The target, a bacterial four-helix bundle protein: MPPYDITERTFEFAVQIVDLCVRRGERPGAPRRISDQLLKAGTSIGANVEEGQAGQSRADFISKNAIALKEARETAYWLRLLKRTLLVGSSEVETLLAEAEELKRILGAIVCRAKENA

The starting binder, a nanobody: QVQLQESGGGLVQPGGSLRLSCTASESLSNLLDMGWYRQISGKERELVARIYIPYPETDYSDSVKGRFTITRDNTKNTVYLQMNSLKRGDTAVYYCNAARITRSGLEDIWGQGTQVTVSS

Computed backbone of the complex, before any changes:
């Protein structure tokens, strides 16, 4: 039971994304549309990591973690957008953006390593 | 910090066998992969065999396929390399390696190395 494994970390990130999106999605228009996209991308990271842990092959593991990486990139994009438009409090968004950027790096390294093999 | 402890090297005649062991200081479930590299004198370190933790696959270099077998024992946090039909060209320092998932990326962990010498 690793305390810092990628599965637990991406689940905790998803919780924080849900929290942000629930509080910020009440206003119609751009706030709600952006929150819907952020919610979808931000929670999908962990969902795909979980699916990759249940994988039966290297190809499946790579595929699921590559999808998780794609979702982390999209999540970072929406968080950067929120930061620049000041639609939400900046410290919360900055914290989540920093985490999304770390998840991009970790997932990228995992996929790259899994692809490297002889 | 995760540490790797290797054992099982030594001197053997051509055609002989050795079994290398590598024990991790914590559960293998925290690792992406684990395996063996070797450094033949005067050459770069090269992959020998690798076992993956999240899925049931192994990789072998072409030079050892059919002769070497990598296995794991999760209850002992140990990976084994069974080396059969050893040849003089297998003489090298063998290093255990693991890829550990950390908060900031992947970390390569290396053992100290164990000498395998195949000599007639």

Both chains are numbered sequentially, so the nanobody's positions follow no antibody numbering scheme. All structures and outcomes here are computed predictions, with nothing measured at the bench.

The site combines helical surface with neighbouring loops. The target offers hydrophobic side chains at Phe61, Ala109 and Ile110, flanked by the positively charged Arg9, Arg58 and Arg113. The nanobody's CDR2 loop lies over target Ser57, Arg58 and Phe61, while CDR1 and CDR3 meet around target Arg113. Each trial is compared with the reference, the best design so far, which is initially the starting binder.

Trial 1 changes glutamate 57 to leucine in CDR2. The glutamate packs against target Ser57 and Arg58 and hydrogen-bonds to the Arg58 backbone. Predicted binding is essentially unchanged, so the reference stays. Leucine lies against target Ser57 and Phe61 instead, and this hydrophobic contact may offset the lost hydrogen bond.

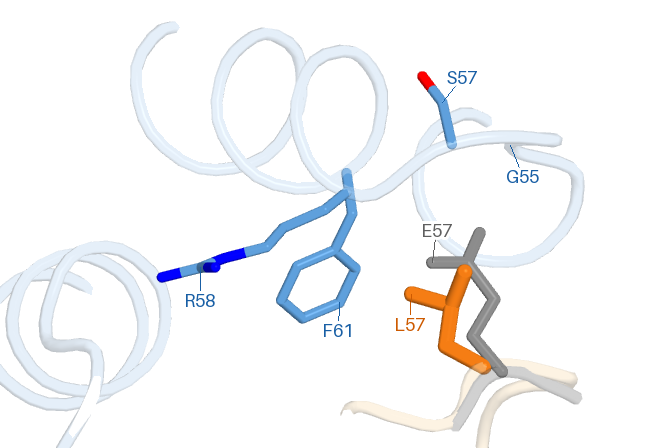
Glutamate 57 to leucine near target Ser57, Arg58 and Phe61, with the old side chain gray, the new one orange and the target's residues blue. Here and below, any dashes link polar atoms that lie close in one sampled model; the description keeps to bonds found in a majority of the models.

Trial 2 turns tyrosine 55 to phenylalanine, at a CDR2 position resting on target Ser57, Arg58 and Phe61. The substitution is predicted to strengthen binding and enters the reference. The ring keeps all three partners, and binder Arg103 gains contact with target Pro2. The hydroxyl had no evident hydrogen-bond partner on the target, so removing it may spare the cost of burying a polar group.

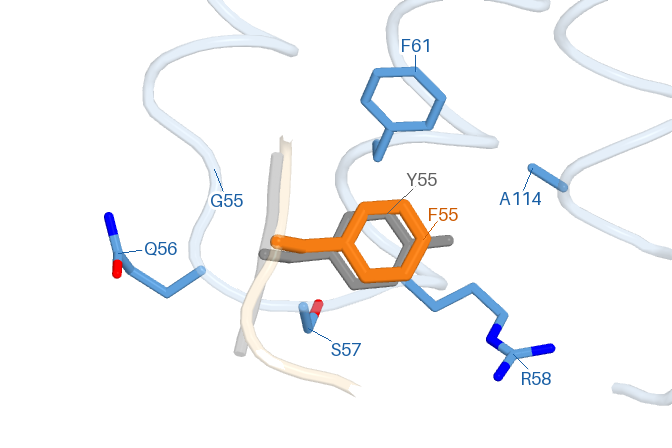
Tyrosine 55 to phenylalanine beside target Ser57, Arg58 and Phe61.

Trial 3 combines leucine 32 to isoleucine in CDR1 with asparagine 97 to serine in CDR3. The leucine touches target Phe61, Ile110 and Arg113, and the asparagine hydrogen-bonds to Arg113. The pair is level with the reference by the score and is not kept. Isoleucine loses target Phe61 and serine finds no steady partner, suggesting that neither lost contact is essential.

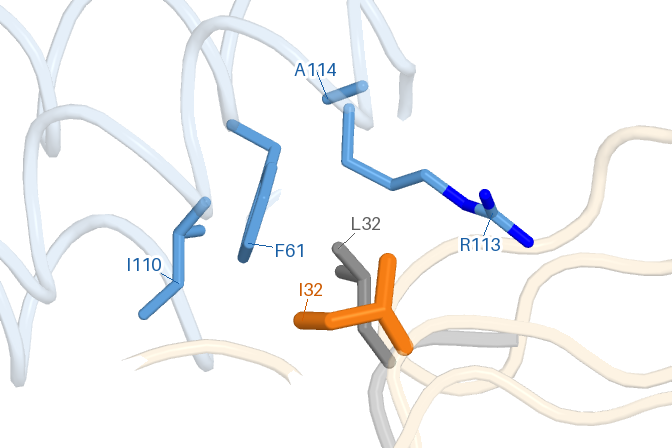
Leucine 32 to isoleucine near target Phe61, Ile110 and Arg113.

In trial 4, the substitution is glutamate 57 to aspartate. In the current reference, the glutamate forms both a salt bridge and a backbone hydrogen bond with target Arg58. Predicted binding holds steady, and glutamate stays. The shorter acid merely packs against that arginine, but binder Tyr52 gains a hydrogen bond to it, perhaps compensating.

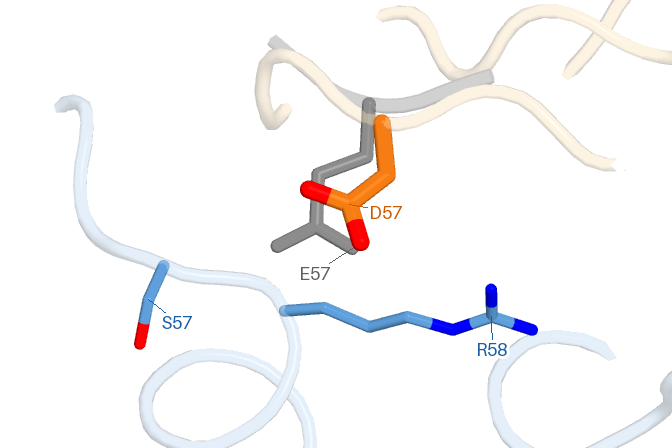
Glutamate 57 to aspartate beside target Ser57 and Arg58.

Trial 5 takes isoleucine 101 to valine, where CDR3 packs on target Ile110. The score does not separate the two designs, and isoleucine is retained. Valine reaches the same partner, so a slightly smaller branched hydrophobic side chain seems sufficient here.

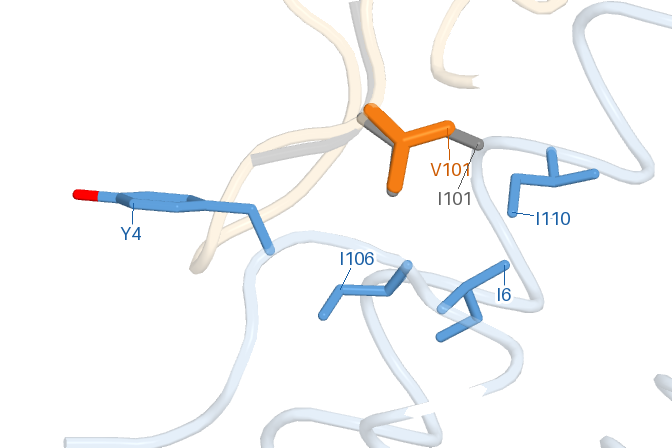
Isoleucine 101 to valine among target Tyr4, Ile6, Ile106 and Ile110.

Trial 6 changes leucine 106 to phenylalanine. This CDR3 leucine lies across target Ala109, Ile110 and Arg113. The variant is inferior by the score and is dropped. Of those partners, phenylalanine keeps only Ala109; its broad, rigid ring probably fits the helix surface less well.

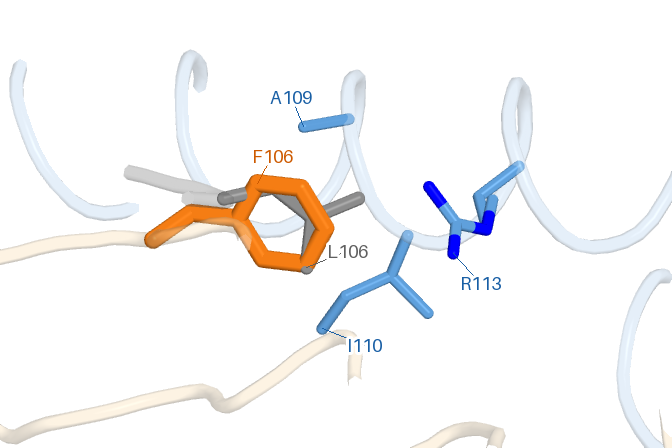
Leucine 106 to phenylalanine against target Ala109, Ile110 and Arg113.

Trial 7 tests arginine 50 to tryptophan in CDR2. The arginine forms a salt bridge with target Glu116 but also sits near the like charge of target Arg113. The substitution is predicted to weaken binding sharply and is discarded. The model cannot place this binder reliably, so there are no new contacts to interpret. Losing the salt bridge and adding a bulky ring may together outweigh any relief from repulsion.

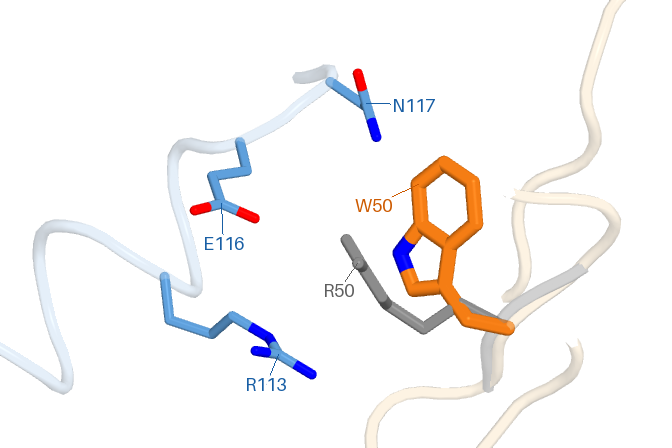
Arginine 50 to tryptophan, overlaid on the earlier pose, near target Arg113, Glu116 and Asn117.

Trial 8 changes serine 104 to threonine, at a CDR3 position that only grazes target Ile106. This design is superior by the score and becomes the reference. Threonine packs against target Glu102 and Arg105, its extra methyl group plausibly helping it reach their side-chain carbons.

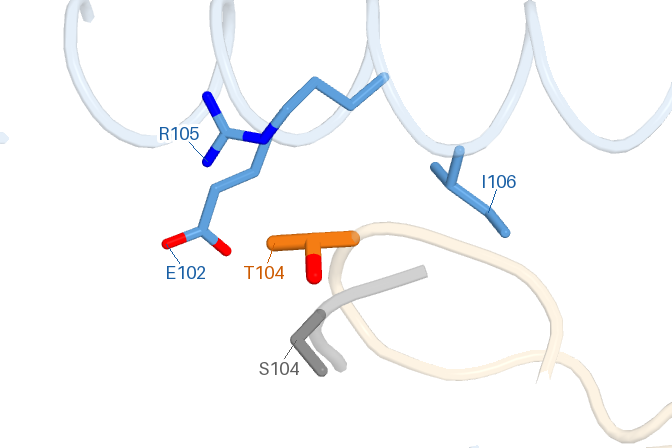
Serine 104 to threonine beside target Glu102, Arg105 and Ile106.

Trial 9 pairs leucine 32 to tyrosine with proline 56 to asparagine. The leucine contacts target Phe61, Ile110 and Arg113, while the CDR2 proline rests on target Gln56. No clear change in binding is predicted, and neither substitution is kept. The pose shifts, with tyrosine meeting target Phe61 and Ala114 and asparagine lacking a lasting contact. Binder Tyr52 gains hydrogen bonds as binder Glu57 loses its salt bridge, so gains and losses may cancel.

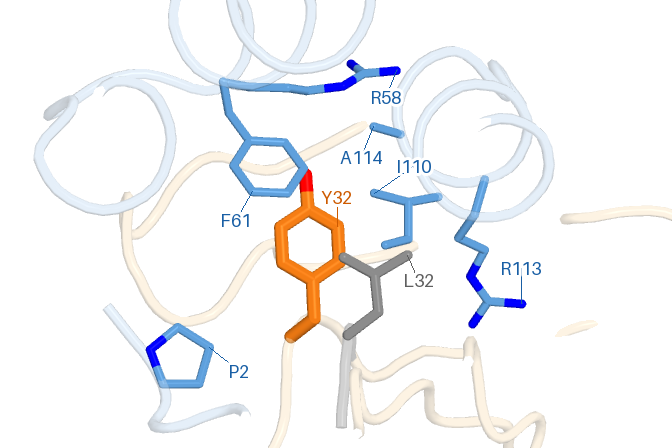
Leucine 32 to tyrosine near target Phe61, Ile110, Arg113 and Ala114.

Trial 10 joins tyrosine 52 to tryptophan in CDR2 with aspartate 108 to glutamate in CDR3. The tyrosine packs on target Arg58, and the aspartate forms a salt bridge with target Arg113. Together they are predicted to strengthen binding, and both enter the reference. Tryptophan spans target Arg58 and Ala114, glutamate preserves the bridge, and binder Ala99 and Ile101 gain contacts as Leu32 loses some. Either the wider ring or the longer acid could be responsible, since neither is tested alone.

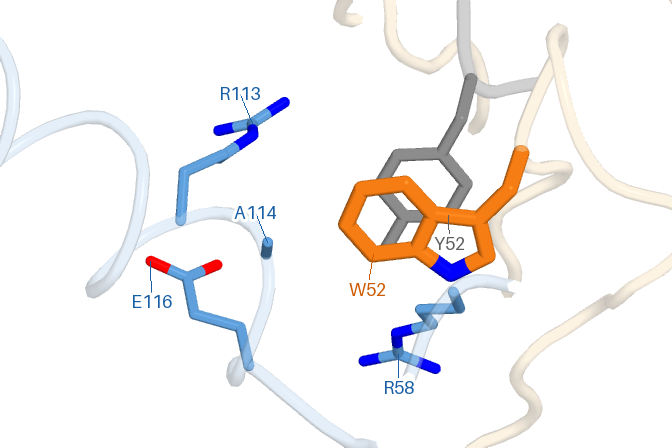
Tyrosine 52 to tryptophan near target Arg58, Arg113 and Ala114.

Trial 11 changes isoleucine 101 to threonine. The isoleucine now nestles among target Tyr4, Ile6, Phe61 and Ile110. Binding is predicted to weaken, so the reference stands. Of these, threonine touches only Ile110. It resembles the earlier valine in size and shape, which points to its polar hydroxyl as the likely problem in this hydrophobic patch.

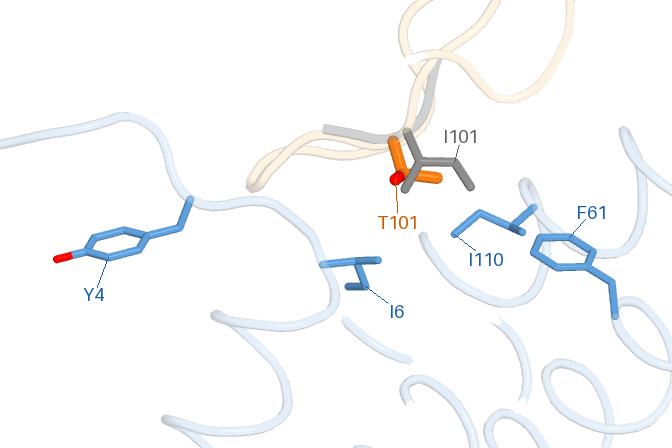
Isoleucine 101 to threonine among target Tyr4, Ile6, Phe61 and Ile110.

Trial 12 makes two CDR1 substitutions, serine 29 to phenylalanine and aspartate 33 to serine. The original serine brushes target Met1, and the aspartate forms a salt bridge with target Arg113. By the score the pair is inferior, and it is set aside. Phenylalanine reaches target Pro3, but the bridge disappears, as does binder Asn97's hydrogen bond to Arg113. The lost charge is a plausible cause, though this pair cannot establish it.

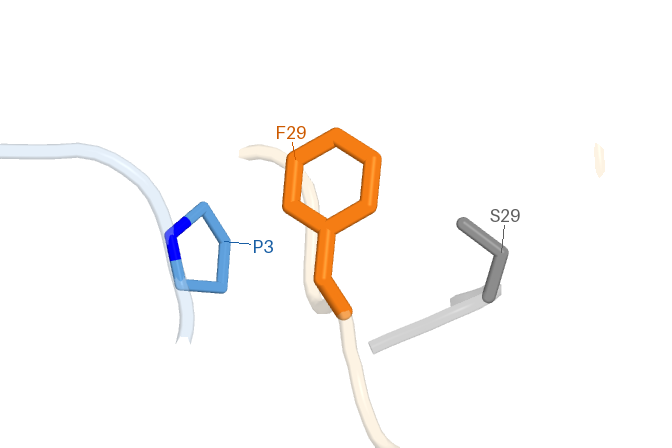
Serine 29 to phenylalanine beside target Pro3.

Trial 13 trims threonine 102 to serine in CDR3, where the threonine makes only glancing contact with target Asp5 and Ile6. The change is predicted to weaken binding and is not adopted. Serine skims target Ile106, and neighbouring binder Arg103 stops packing on target Arg9. Such faint contacts explain little; threonine may help shape the loop.

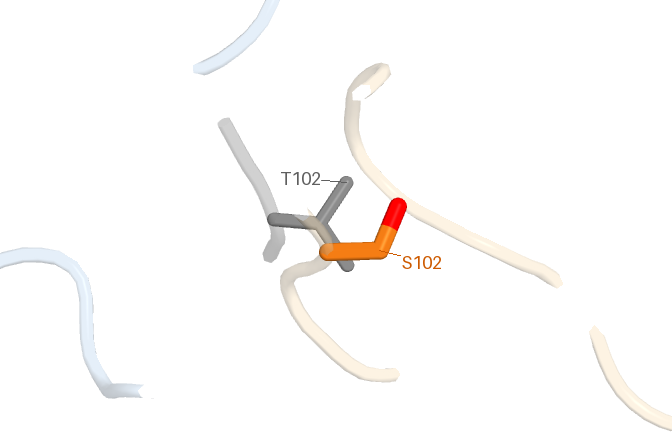
Threonine 102 to serine, with no target residue close enough to be drawn.

Trial 14 changes alanine 98 to proline, at a CDR3 position only just touching target Arg113. The result is inferior by the score, so alanine remains. Proline has no steady target contact, and adjacent binder Ala99 loses its packing on Arg113. Proline restricts the backbone and removes an amide hydrogen, which may distort the base of the loop.

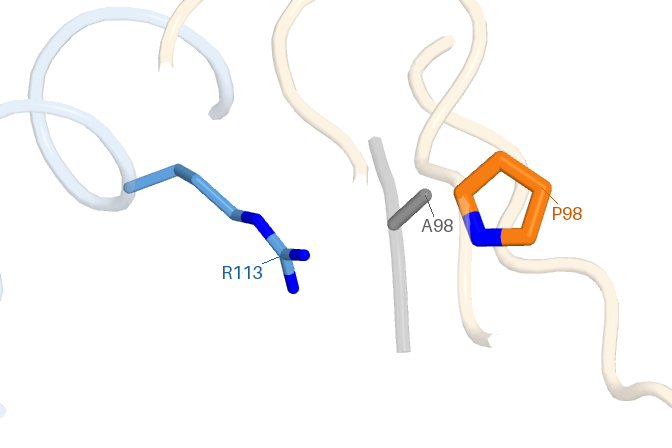
Alanine 98 to proline near target Arg113.

Trial 15 combines serine 29 to aspartate with arginine 103 to lysine. The serine lightly touches target Met1, while the arginine packs on target Arg9 despite their like charges and hydrogen-bonds to it through the binder backbone. Predicted binding is about the same, leaving the reference in place. Aspartate finds no regular partner, and lysine packs on target Asp5 while keeping the hydrogen bond. A bond made by the backbone can survive a change of side chain.

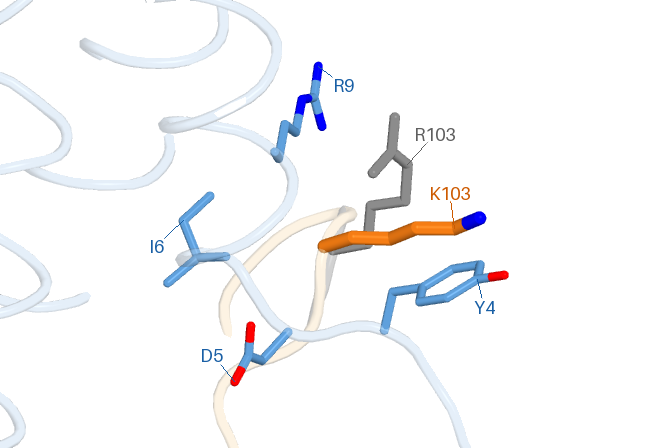
Arginine 103 to lysine near target Asp5 and Arg9.

Trial 16 takes glutamate 57 to lysine, replacing a residue that packs on target Arg58 and forms a salt bridge with it. This variant is far inferior by the score and is rejected. Lysine turns to target Gln56, packing there and hydrogen-bonding to its backbone. Since leucine and aspartate were tolerated earlier, repulsion from Arg58 is a likelier explanation than loss of the bridge alone.

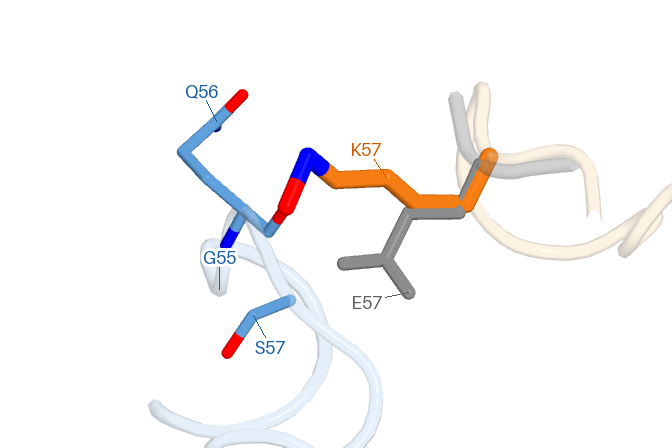
Glutamate 57 to lysine beside target Gly55, Gln56 and Ser57.

Trial 17 couples serine 29 to alanine with leucine 106 to phenylalanine. The serine grazes target Met1, and the leucine now packs on target Ala109 and Arg113. The combination is predicted to weaken binding and is not carried forward. Alanine makes no steady contact; phenylalanine keeps both partners, but binder Ala99 and Arg103 lose packing. Trial 6 makes the ring the likelier cause.

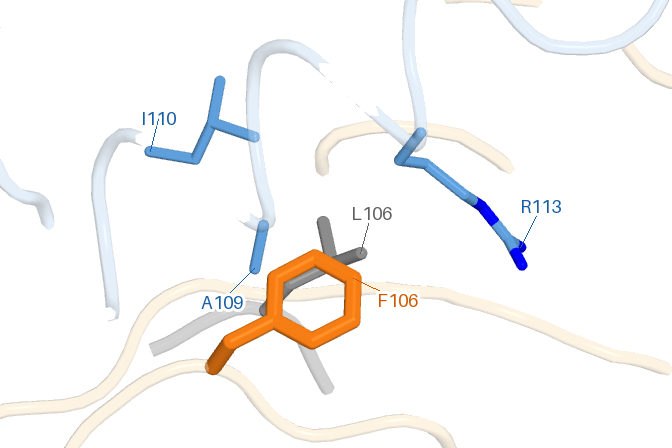
Leucine 106 to phenylalanine beside target Ala109, Ile110 and Arg113.

Trial 18 introduces arginine 50 to tyrosine and glutamate 108 to tyrosine. These positions hold salt bridges to target Glu116 and Arg113, respectively. Binding is predicted to weaken greatly, and the reference is unchanged. Binder Tyr50 meets target Arg58 and Asn117, and binder Tyr108 packs on Arg113, but both bridges vanish. Binder Asp59 also loses its bridge to Arg58, and binder Phe55 slips off target Phe61. The rings apparently cannot replace the charge pairs, although their separate effects are unknown.

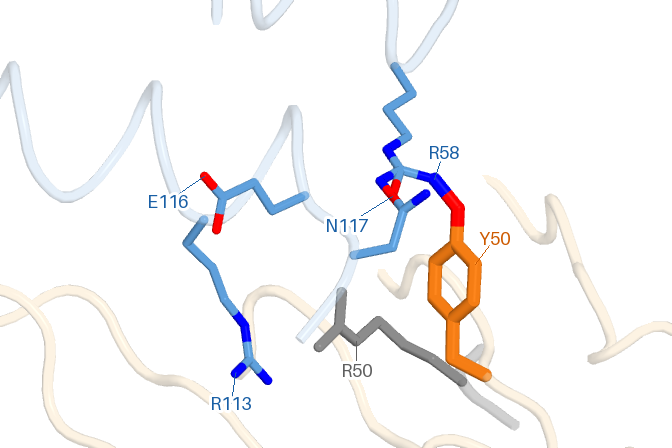
Arginine 50 to tyrosine near target Arg58, Arg113, Glu116 and Asn117.

Trial 19 tests aspartate 33 to serine alone, at the CDR1 salt bridge to target Arg113. It is inferior by the score, and aspartate is retained. Serine scarcely reaches the arginine, and binder Ala99 and Leu106 each lose a contact. This supports a real role for the acid in the model and could account for trial 12.

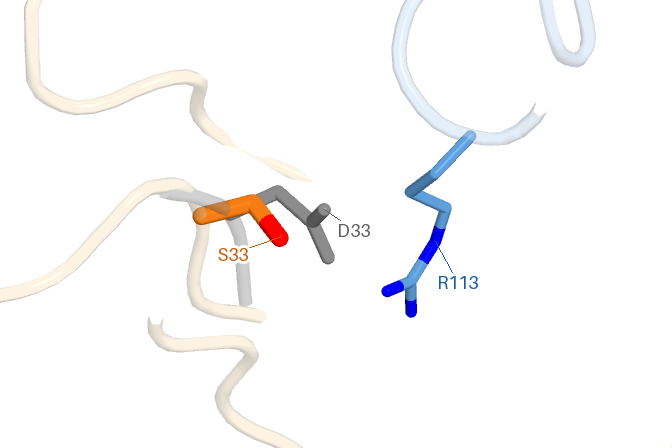
Aspartate 33 to serine beside target Arg113.

The best design overall is the reference from trial 10: QVQLQESGGGLVQPGGSLRLSCTASESLSNLLDMGWYRQISGKERELVARIWIPFPETDYSDSVKGRFTITRDNTKNTVYLQMNSLKRGDTAVYYCNAARITRTGLEEIWGQGTQVTVSS

It carries tyrosine 52 to tryptophan, tyrosine 55 to phenylalanine, serine 104 to threonine and aspartate 108 to glutamate. It is far superior to the start by the score, and its interface is predicted with confidence.

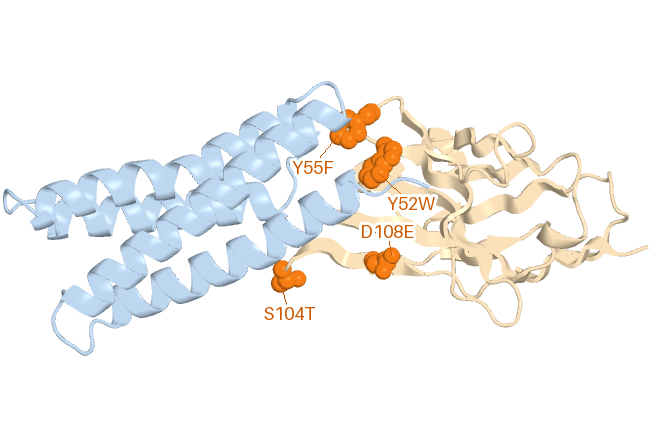
The final complex, with the target pale blue, the binder pale orange and the side chains that differ from the start shown as orange spheres.

For this target, the predictions favor complementary charges around a closely fitted hydrophobic patch. Target Arg113 pairs with acids at binder positions 33 and 108, target Arg58 with binder Glu57 and Asp59, and target Glu116 with binder Arg50. The favored packing comes from binder Phe55 on target Phe61, a branched hydrophobic residue at binder position 101 against target Ile110, and binder Leu106 on target Ala109. Threonine is preferred to serine at binder positions 102 and 104, and Trp52 is favored in combination with Glu108. Binder position 32 appears more forgiving. The predictions argue against a positive charge at binder position 57, losing the acid at 33, a polar side chain at 101, proline at 98, and aromatic rings at 50 or 106.